The binder covers a surface made up of a helical stretch of the target, the loop that follows it and the exposed edge of a β-strand. The target is a Halobacterial output domain-containing protein from Haloarculaceae, possibly a single domain of it.

Target: MPREPSDDDEQRGDPPGIVRAQIEPRSETADNEFLELVARLEGVDTTELPSLYREVNHTIENLFKTPPSSAAQMEVAFSYSGYRVTIDQRGNVKLVRVDDSGTA

Starting minibinder, 82 residues: SREYVAAVPANSGNRIIYRSRGGSADHRHEFFRVVKDLLEEQVEEEEDEERKELLREFYERFKRLYEEVKAFAERERAEAAQ

Predicted complex (target, then binder):
Amino acid sequence: MPREPSDDDEQRGDPPGIVRAQIEPRSETADNEFLELVARLEGVDTTELPSLYREVNHTIENLFKTPPSSAAQMEVAFSYSGYRVTIDQRGNVKLVRVDDSGTA
Amino acid sequence: SREYVAAVPANSGNRIIYRSRGGSADHRHEFFRVVKDLLEEQVEEEEDEERKELLREFYERFKRLYEEVKAFAERERAEAAQ
Repeated sequence: MPREPSDDDEQRGDPPGIVRAQIEPRSETADNEFLELVARLEGVDTTELPSLYREVNHTIENLFKTPPSSAAQMEVAFSYSGYRVTIDQRGNVKLVRVDDSGTA
Repeated sequence: SREYVAAVPANSGNRIIYRSRGGSADHRHEFFRVVKDLLEEQVEEEEDEERKELLREFYERFKRLYEEVKAFAERERAEAAQ
């Protein structure tokens, strides 16, 4: 079955290949919420994903554990599961699939 | 405002990029604290001795930066209160 692209163009949205989502900015839950987000994008269970800890240590947890003030506008970026990921202090997540773009 | 960027190595040789795009001088030390805390955990958990020593050197540099920037921010706050 060919893929339906309709959801990519519902409004003045992001360019194709960019996913934006929200997770709770809580150190206790953010890793699991992030993993569930990626699992949903990949169409797999979270246990099938690469170990988040082995790829990026406690990066997400650490961002929220003792968060800096919002004036700092902190964000973290890393590669995970074929995505380039950016997460900010409010829990805004941006994922850009790298493998599909034919990185030249 | 100033923009701060740090590239921190991860377990797998991945790179973690921390950015701060805003904030006043009062909040500058918070960026270095977040980076320092991650490095501290990485040093404790690194199994390869050569990599552990490299991470320790990064940690010590960021810890010093954090302490210097924090001391500067405290001095500025004290001066503004007079």

All structures and binding outcomes here come from computational prediction, with no experimental measurement. The binder's second strand pairs with the target's E75 and A77, the loop before that strand meets the target's Y53 to N57, and the binder's helix runs from the target's S69 to Y53. Each variant is built on, and compared with, the best design so far, called the incumbent. All mutations are in the binder.

S12E with R19I is predicted to impair binding. In the binder's loop, S12 hydrogen-bonds to the backbone of the target's R54 and E55, whereas E12 finds no lasting contact, perhaps because it brings a negative charge close to E55. I19 keeps the strand's backbone bond to the target's E75. The loop is the likelier cause, though neither mutation is tested alone.

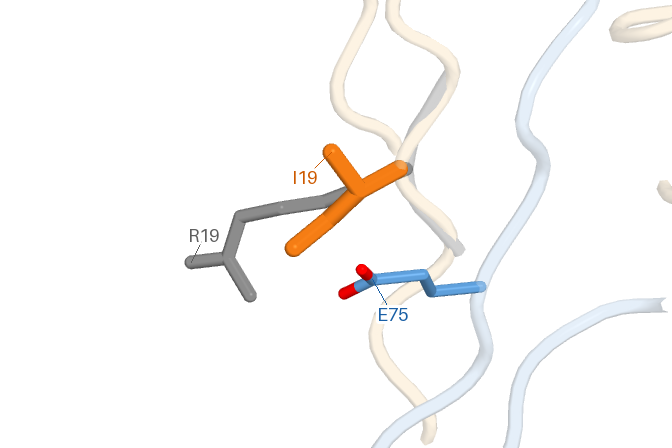
R19I beside the target's E75, with the old side chain in gray, the new one in orange and target residues in blue. Only one of the repeated predictions is pictured each time, with dashes for its possible hydrogen bonds; some don't hold up in repeat predictions, and the text doesn't count them.

N11G and D37E together are predicted to be harmful. N11 in the loop bonds to the target's Y53 and N57 and rests on R54; glycine replaces all this with a backbone bond to E55. The binder's Q42 also loses its bond to N57. Helix position 37 only grazes the target before and after, so a looser loop is a plausible explanation.

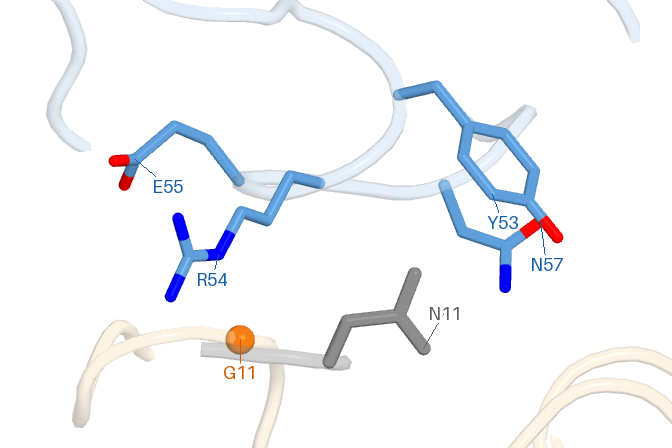
N11G with the target's Y53, R54, E55 and N57.

Combining I16M with F31E is predicted to impair binding severely, and the binder can no longer be placed reliably. I16 in the strand lies against the target's V56 and T59, and F31 in the helix against M74. Burying a carboxylate in this nonpolar patch would be costly, but the methionine may also contribute.

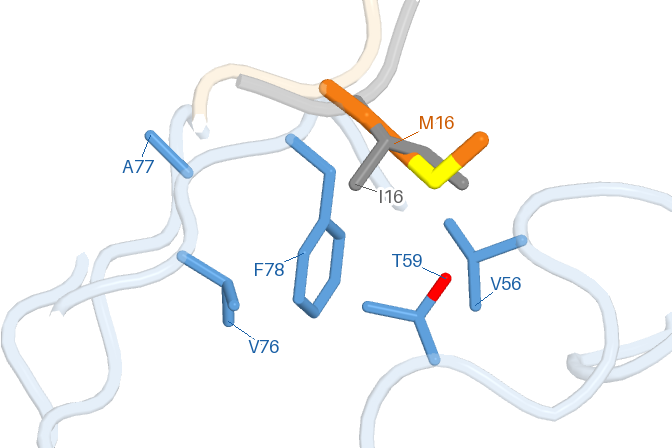
I16M with the target's V56, T59, V76, A77 and F78.

The pair S20D and E30G is predicted to be very harmful, again leaving the binding geometry uncertain. In the incumbent, S20 at the strand's end bonds to the backbone of the target's A72, while E30 in the helix sits on P68 and bonds to the backbone of S69. Aspartate cannot donate a hydrogen bond as serine does, and glycine has no side chain, so both holds on the target's loop are probably lost.

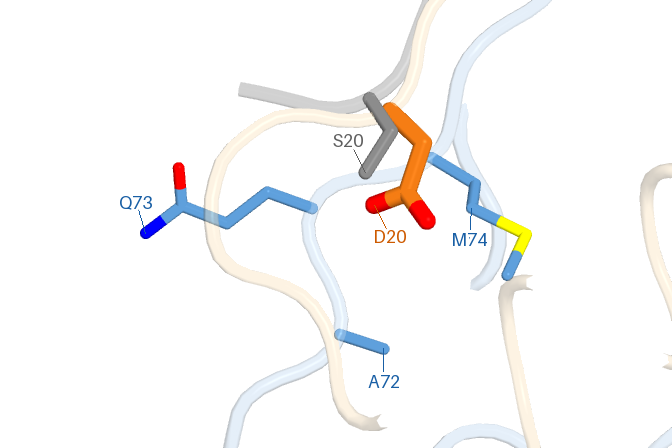
S20D with the target's A72, Q73 and M74.

With E30I and E45D, binding is predicted to be impaired. Isoleucine cannot make the side-chain bond to the target's S69 and has no stable contact. Farther along the helix, the shorter D45 still leans on the target's Y53 but no longer hydrogen-bonds to it, and the binder's Q42 lets go of N57. Either end of the helix could account for the loss.

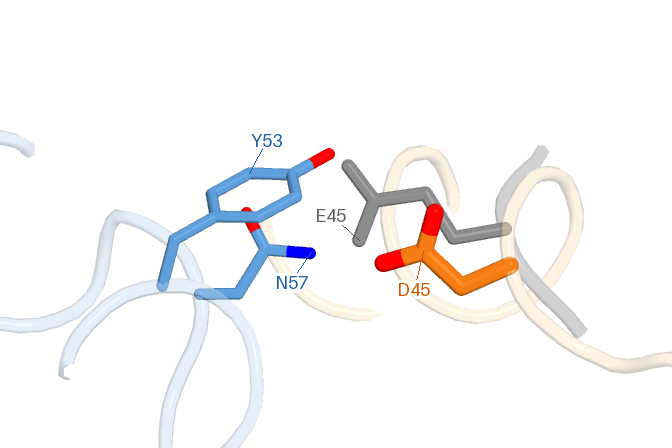
E45D with the target's Y53 and N57, the old binder superposed on the new pose.

A10S is predicted to improve binding. At the end of the binder's first strand, alanine rests on the target's V56; serine instead bonds to the backbone of E55, probably securing the adjacent loop. Elsewhere, the binder's Y18 trades packing on M74 for a bond to the T59 backbone, R21 loses its salt bridge to E75, and R33 its bond to the T66 backbone. This variant becomes the incumbent.

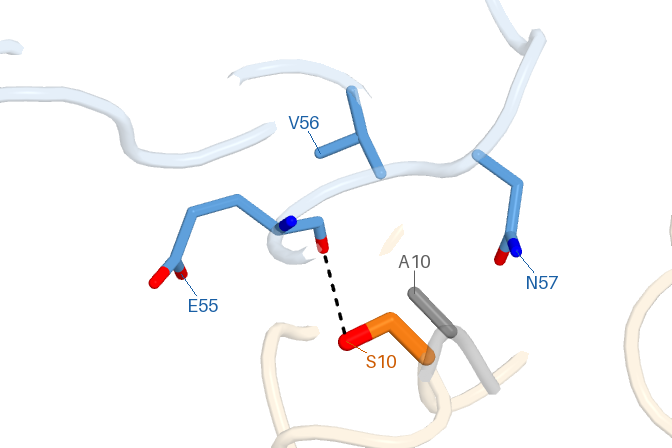
A10S with the target's E55, V56 and N57.

Y18F plus F31L is predicted to be helpful. Without its hydroxyl, strand residue 18 gives up the bond to the target's T59 and packs against both T59 and V76. L31 settles onto the target's M74, which F31 only brushes in the incumbent. The binder's R21 also gains a backbone bond to Q73, and L38 reaches H58. A closer nonpolar fit may explain the gain, which belongs to the pair. Both mutations are carried forward.

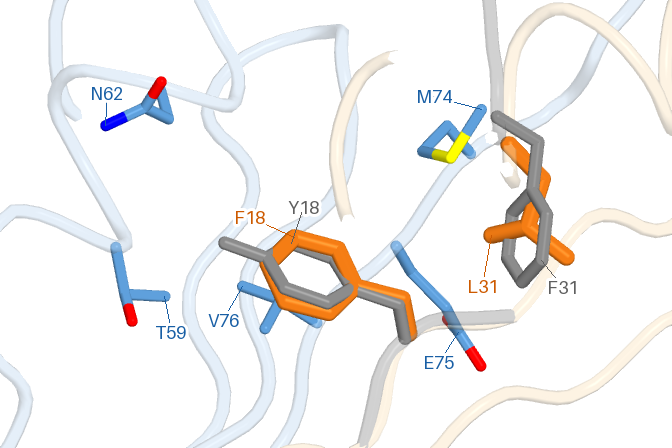
Y18F and F31L with the target's T59, N62, M74, E75 and V76.

N11A with I17T is predicted to be harmless, with no clear gain, and is not retained. A11 loses the side-chain bond to the target's N57 but keeps the backbone bond and the packing on R54, and adds a backbone bond to R54. T17 pairs with the target's A77 as before. Set beside the glycine variant, this suggests that loop shape matters more at position 11 than the amide does.

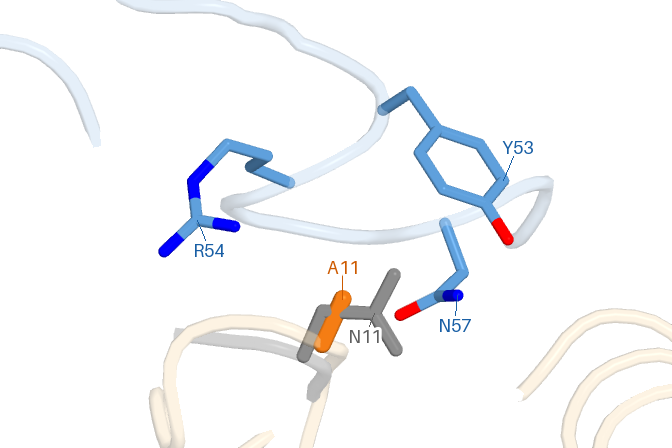
N11A with the target's Y53, R54 and N57.

On its own, H27F is predicted to impair binding greatly. Near the start of the binder's helix, both rings lie against the target's A71 and A72. At a distance, the binder's E41 loses its salt bridge to K65 and bonds to H58 in place of E45. The local contacts do not explain so large a drop.

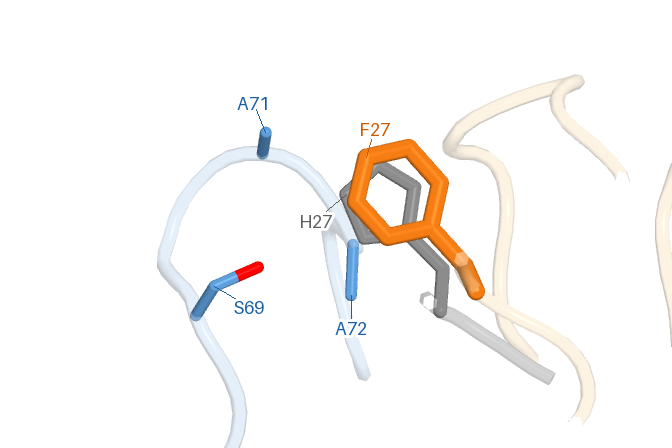
H27F with the target's S69, A71 and A72.

For E30L with D37N, the prediction is a large impairment of binding. Leucine loses the packing on the target's P68 and the hydrogen bonds to S69, while N37 comes to rest on N62. Contacts shift along the binder's loop and strand too, with I16 leaving the target's T59 and R21 losing its backbone bond to Q73. As with isoleucine, a nonpolar residue at position 30 seems a poor partner for S69, although D37N may share the cost.

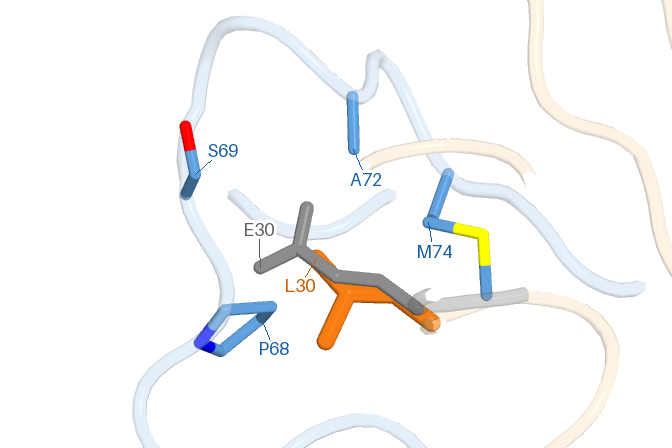
E30L with the target's P68, S69, A72 and M74.

H27R is predicted to be harmful. Arginine covers the target's A71 and A72 as histidine does, but the binder's R21 loses its backbone bond to Q73. Together with the phenylalanine result, this suggests that a larger side chain is hard to accommodate beside this target loop.

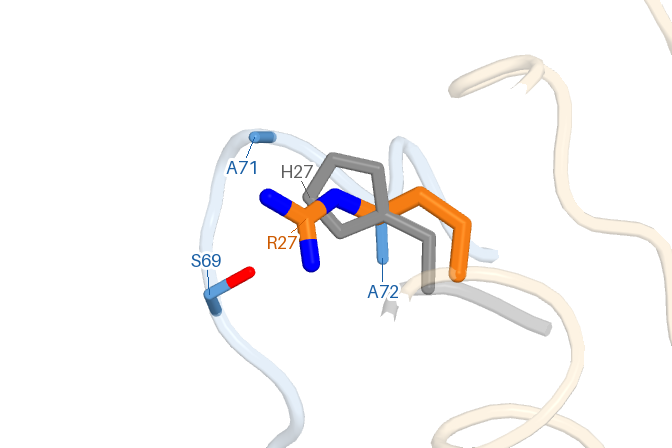
H27R with the target's S69, A71 and A72.

E30Q and E45V are jointly predicted to impair binding. Q30 preserves the contacts with the target's P68 and S69, whereas V45 keeps its packing on Y53 but cannot hydrogen-bond to Y53 or H58. The binder's E41 turns from K65 to H58, and L38 leaves H58. The lost bonds point to position 45, but a need for charge at position 30 is not excluded.

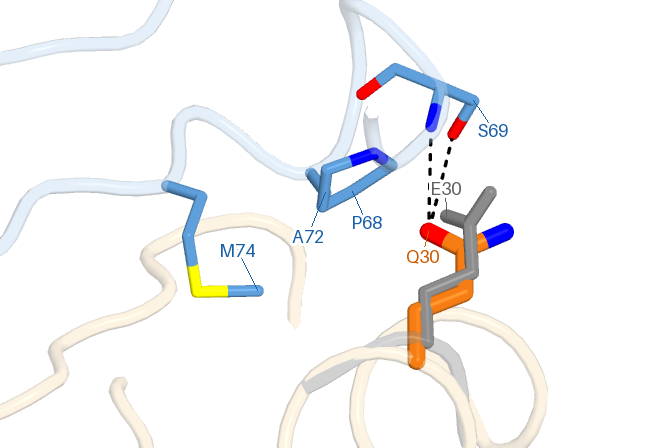
E30Q with the target's P68, S69, A72 and M74.

I17Y with L38T is predicted to leave binding about the same. Y17 keeps the backbone pairing with the target's A77 and also leans on that residue. In the helix, T38 exchanges leucine's packing on H58 and T59 for a hydrogen bond to N62. Gains and losses may cancel, and the incumbent stays.

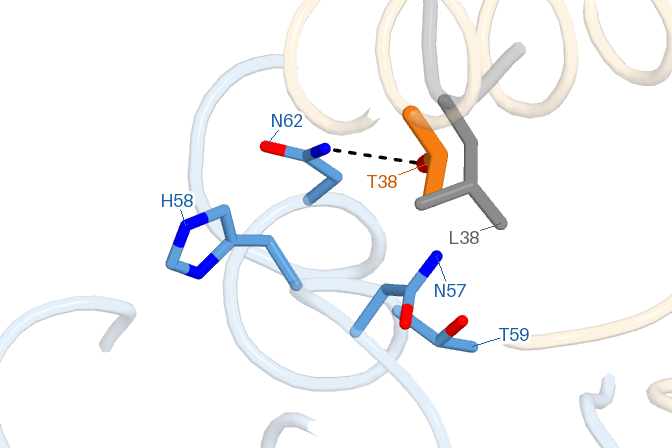
L38T with the target's N57, H58, T59 and N62.

R19Q and R21S, taken together, are predicted to be harmless but no improvement, so neither is kept. Q19 loses the salt bridge and packing with the target's E75 yet retains the backbone bond. S21, just beyond the strand, still pairs with A72 and bonds to Q73 through its side chain. This edge appears to depend more on backbone pairing than on positive charge.

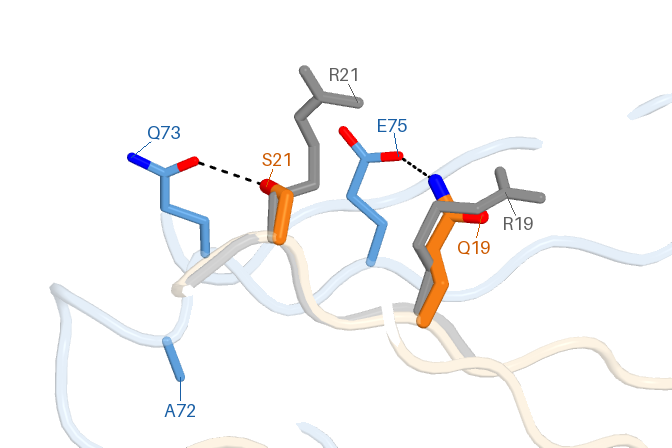
R21S and R19Q with the target's A72, Q73 and E75.

H27N with E41Q is predicted to improve binding. The smaller N27 touches the target's A72 but no longer A71. Q41, in the helix, gives up the salt bridge to K65, keeps the bond to N62 and packs against H58. A compact polar residue at position 27 fits the pattern seen with phenylalanine and arginine, but the two contributions cannot be separated. The pair joins the incumbent.

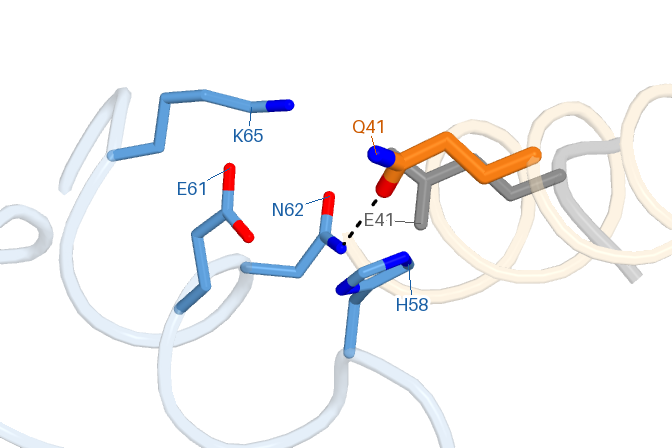
E41Q with the target's H58, E61, N62 and K65.

I17T, now tested alone, is predicted to be neutral and is not adopted. The bond to the target's A77 is unchanged. Because that bond uses the backbone, it makes sense that isoleucine, threonine and tyrosine are all tolerated.

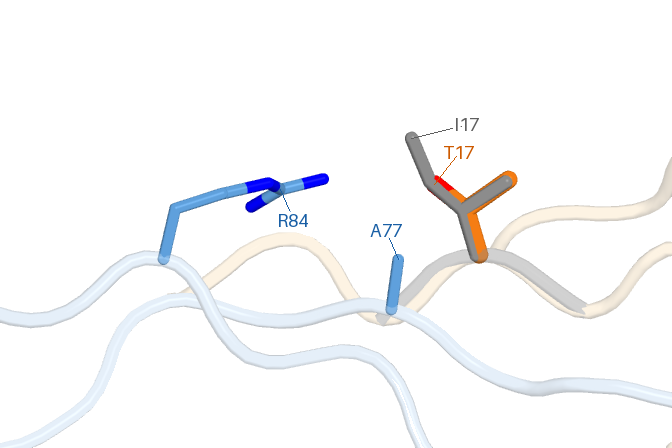
I17T with the target's A77 and R84.

V34I is predicted to make little difference to binding. Valine in the binder's helix already packs on the target's N62 and M74, and isoleucine extends this to P68. The added contact brings no evident benefit, so valine remains.

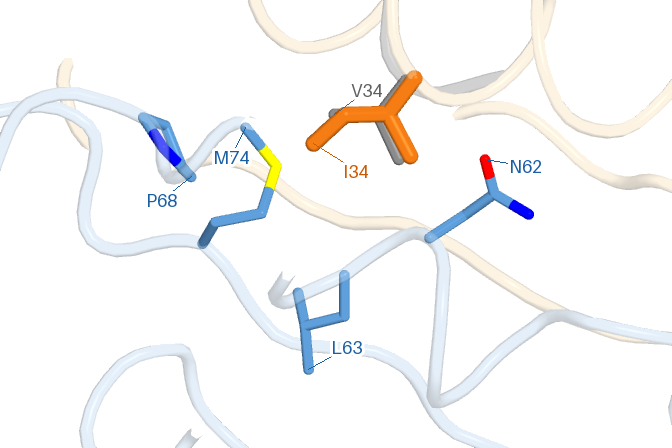
V34I with the target's N62, L63, P68 and M74.

The best design overall carries A10S, Y18F, H27N, F31L and E41Q. It is predicted to bind far better than the starting design, and its interface is modelled with confidence.

Final design: SREYVAAVPSNSGNRIIFRSRGGSADNRHELFRVVKDLLEQQVEEEEDEERKELLREFYERFKRLYEEVKAFAERERAEAAQ

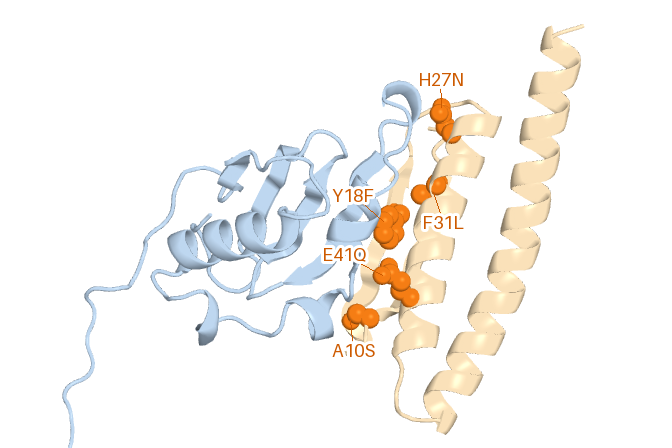
The final complex, with the target in pale blue, the binder in pale orange and side chains that differ from the start as orange spheres.

Against this target, the predictions favor a binder strand that pairs with A77, E75, Q73 and A72 through its backbone, leaving some freedom in the side chains at binder positions 17, 19 and 21. Between strand and helix, they favor nonpolar residues: the binder's I16, F18, L31 and V34, covering the target's V56, T59, V76 and M74. Small hydroxyl side chains suit binder positions 10 and 12, facing the target's R54 and E55, and position 20, facing A72.

Along the binder's helix, the favored pattern is a compact polar residue at 27, glutamate at 30 for the target's S69, glutamine at 41 for H58 and N62, and glutamate at 45 for Y53 and H58. The salt bridge to the target's K65 appears dispensable. The clearest thing to avoid is a bulky residue at binder position 27. With less certainty, since the evidence comes from paired mutations, the predictions also disfavor glycine at 11, acidic residues at 12, 20 or 31, and any replacement at 30 or 45 that forfeits the side-chain hydrogen bonds.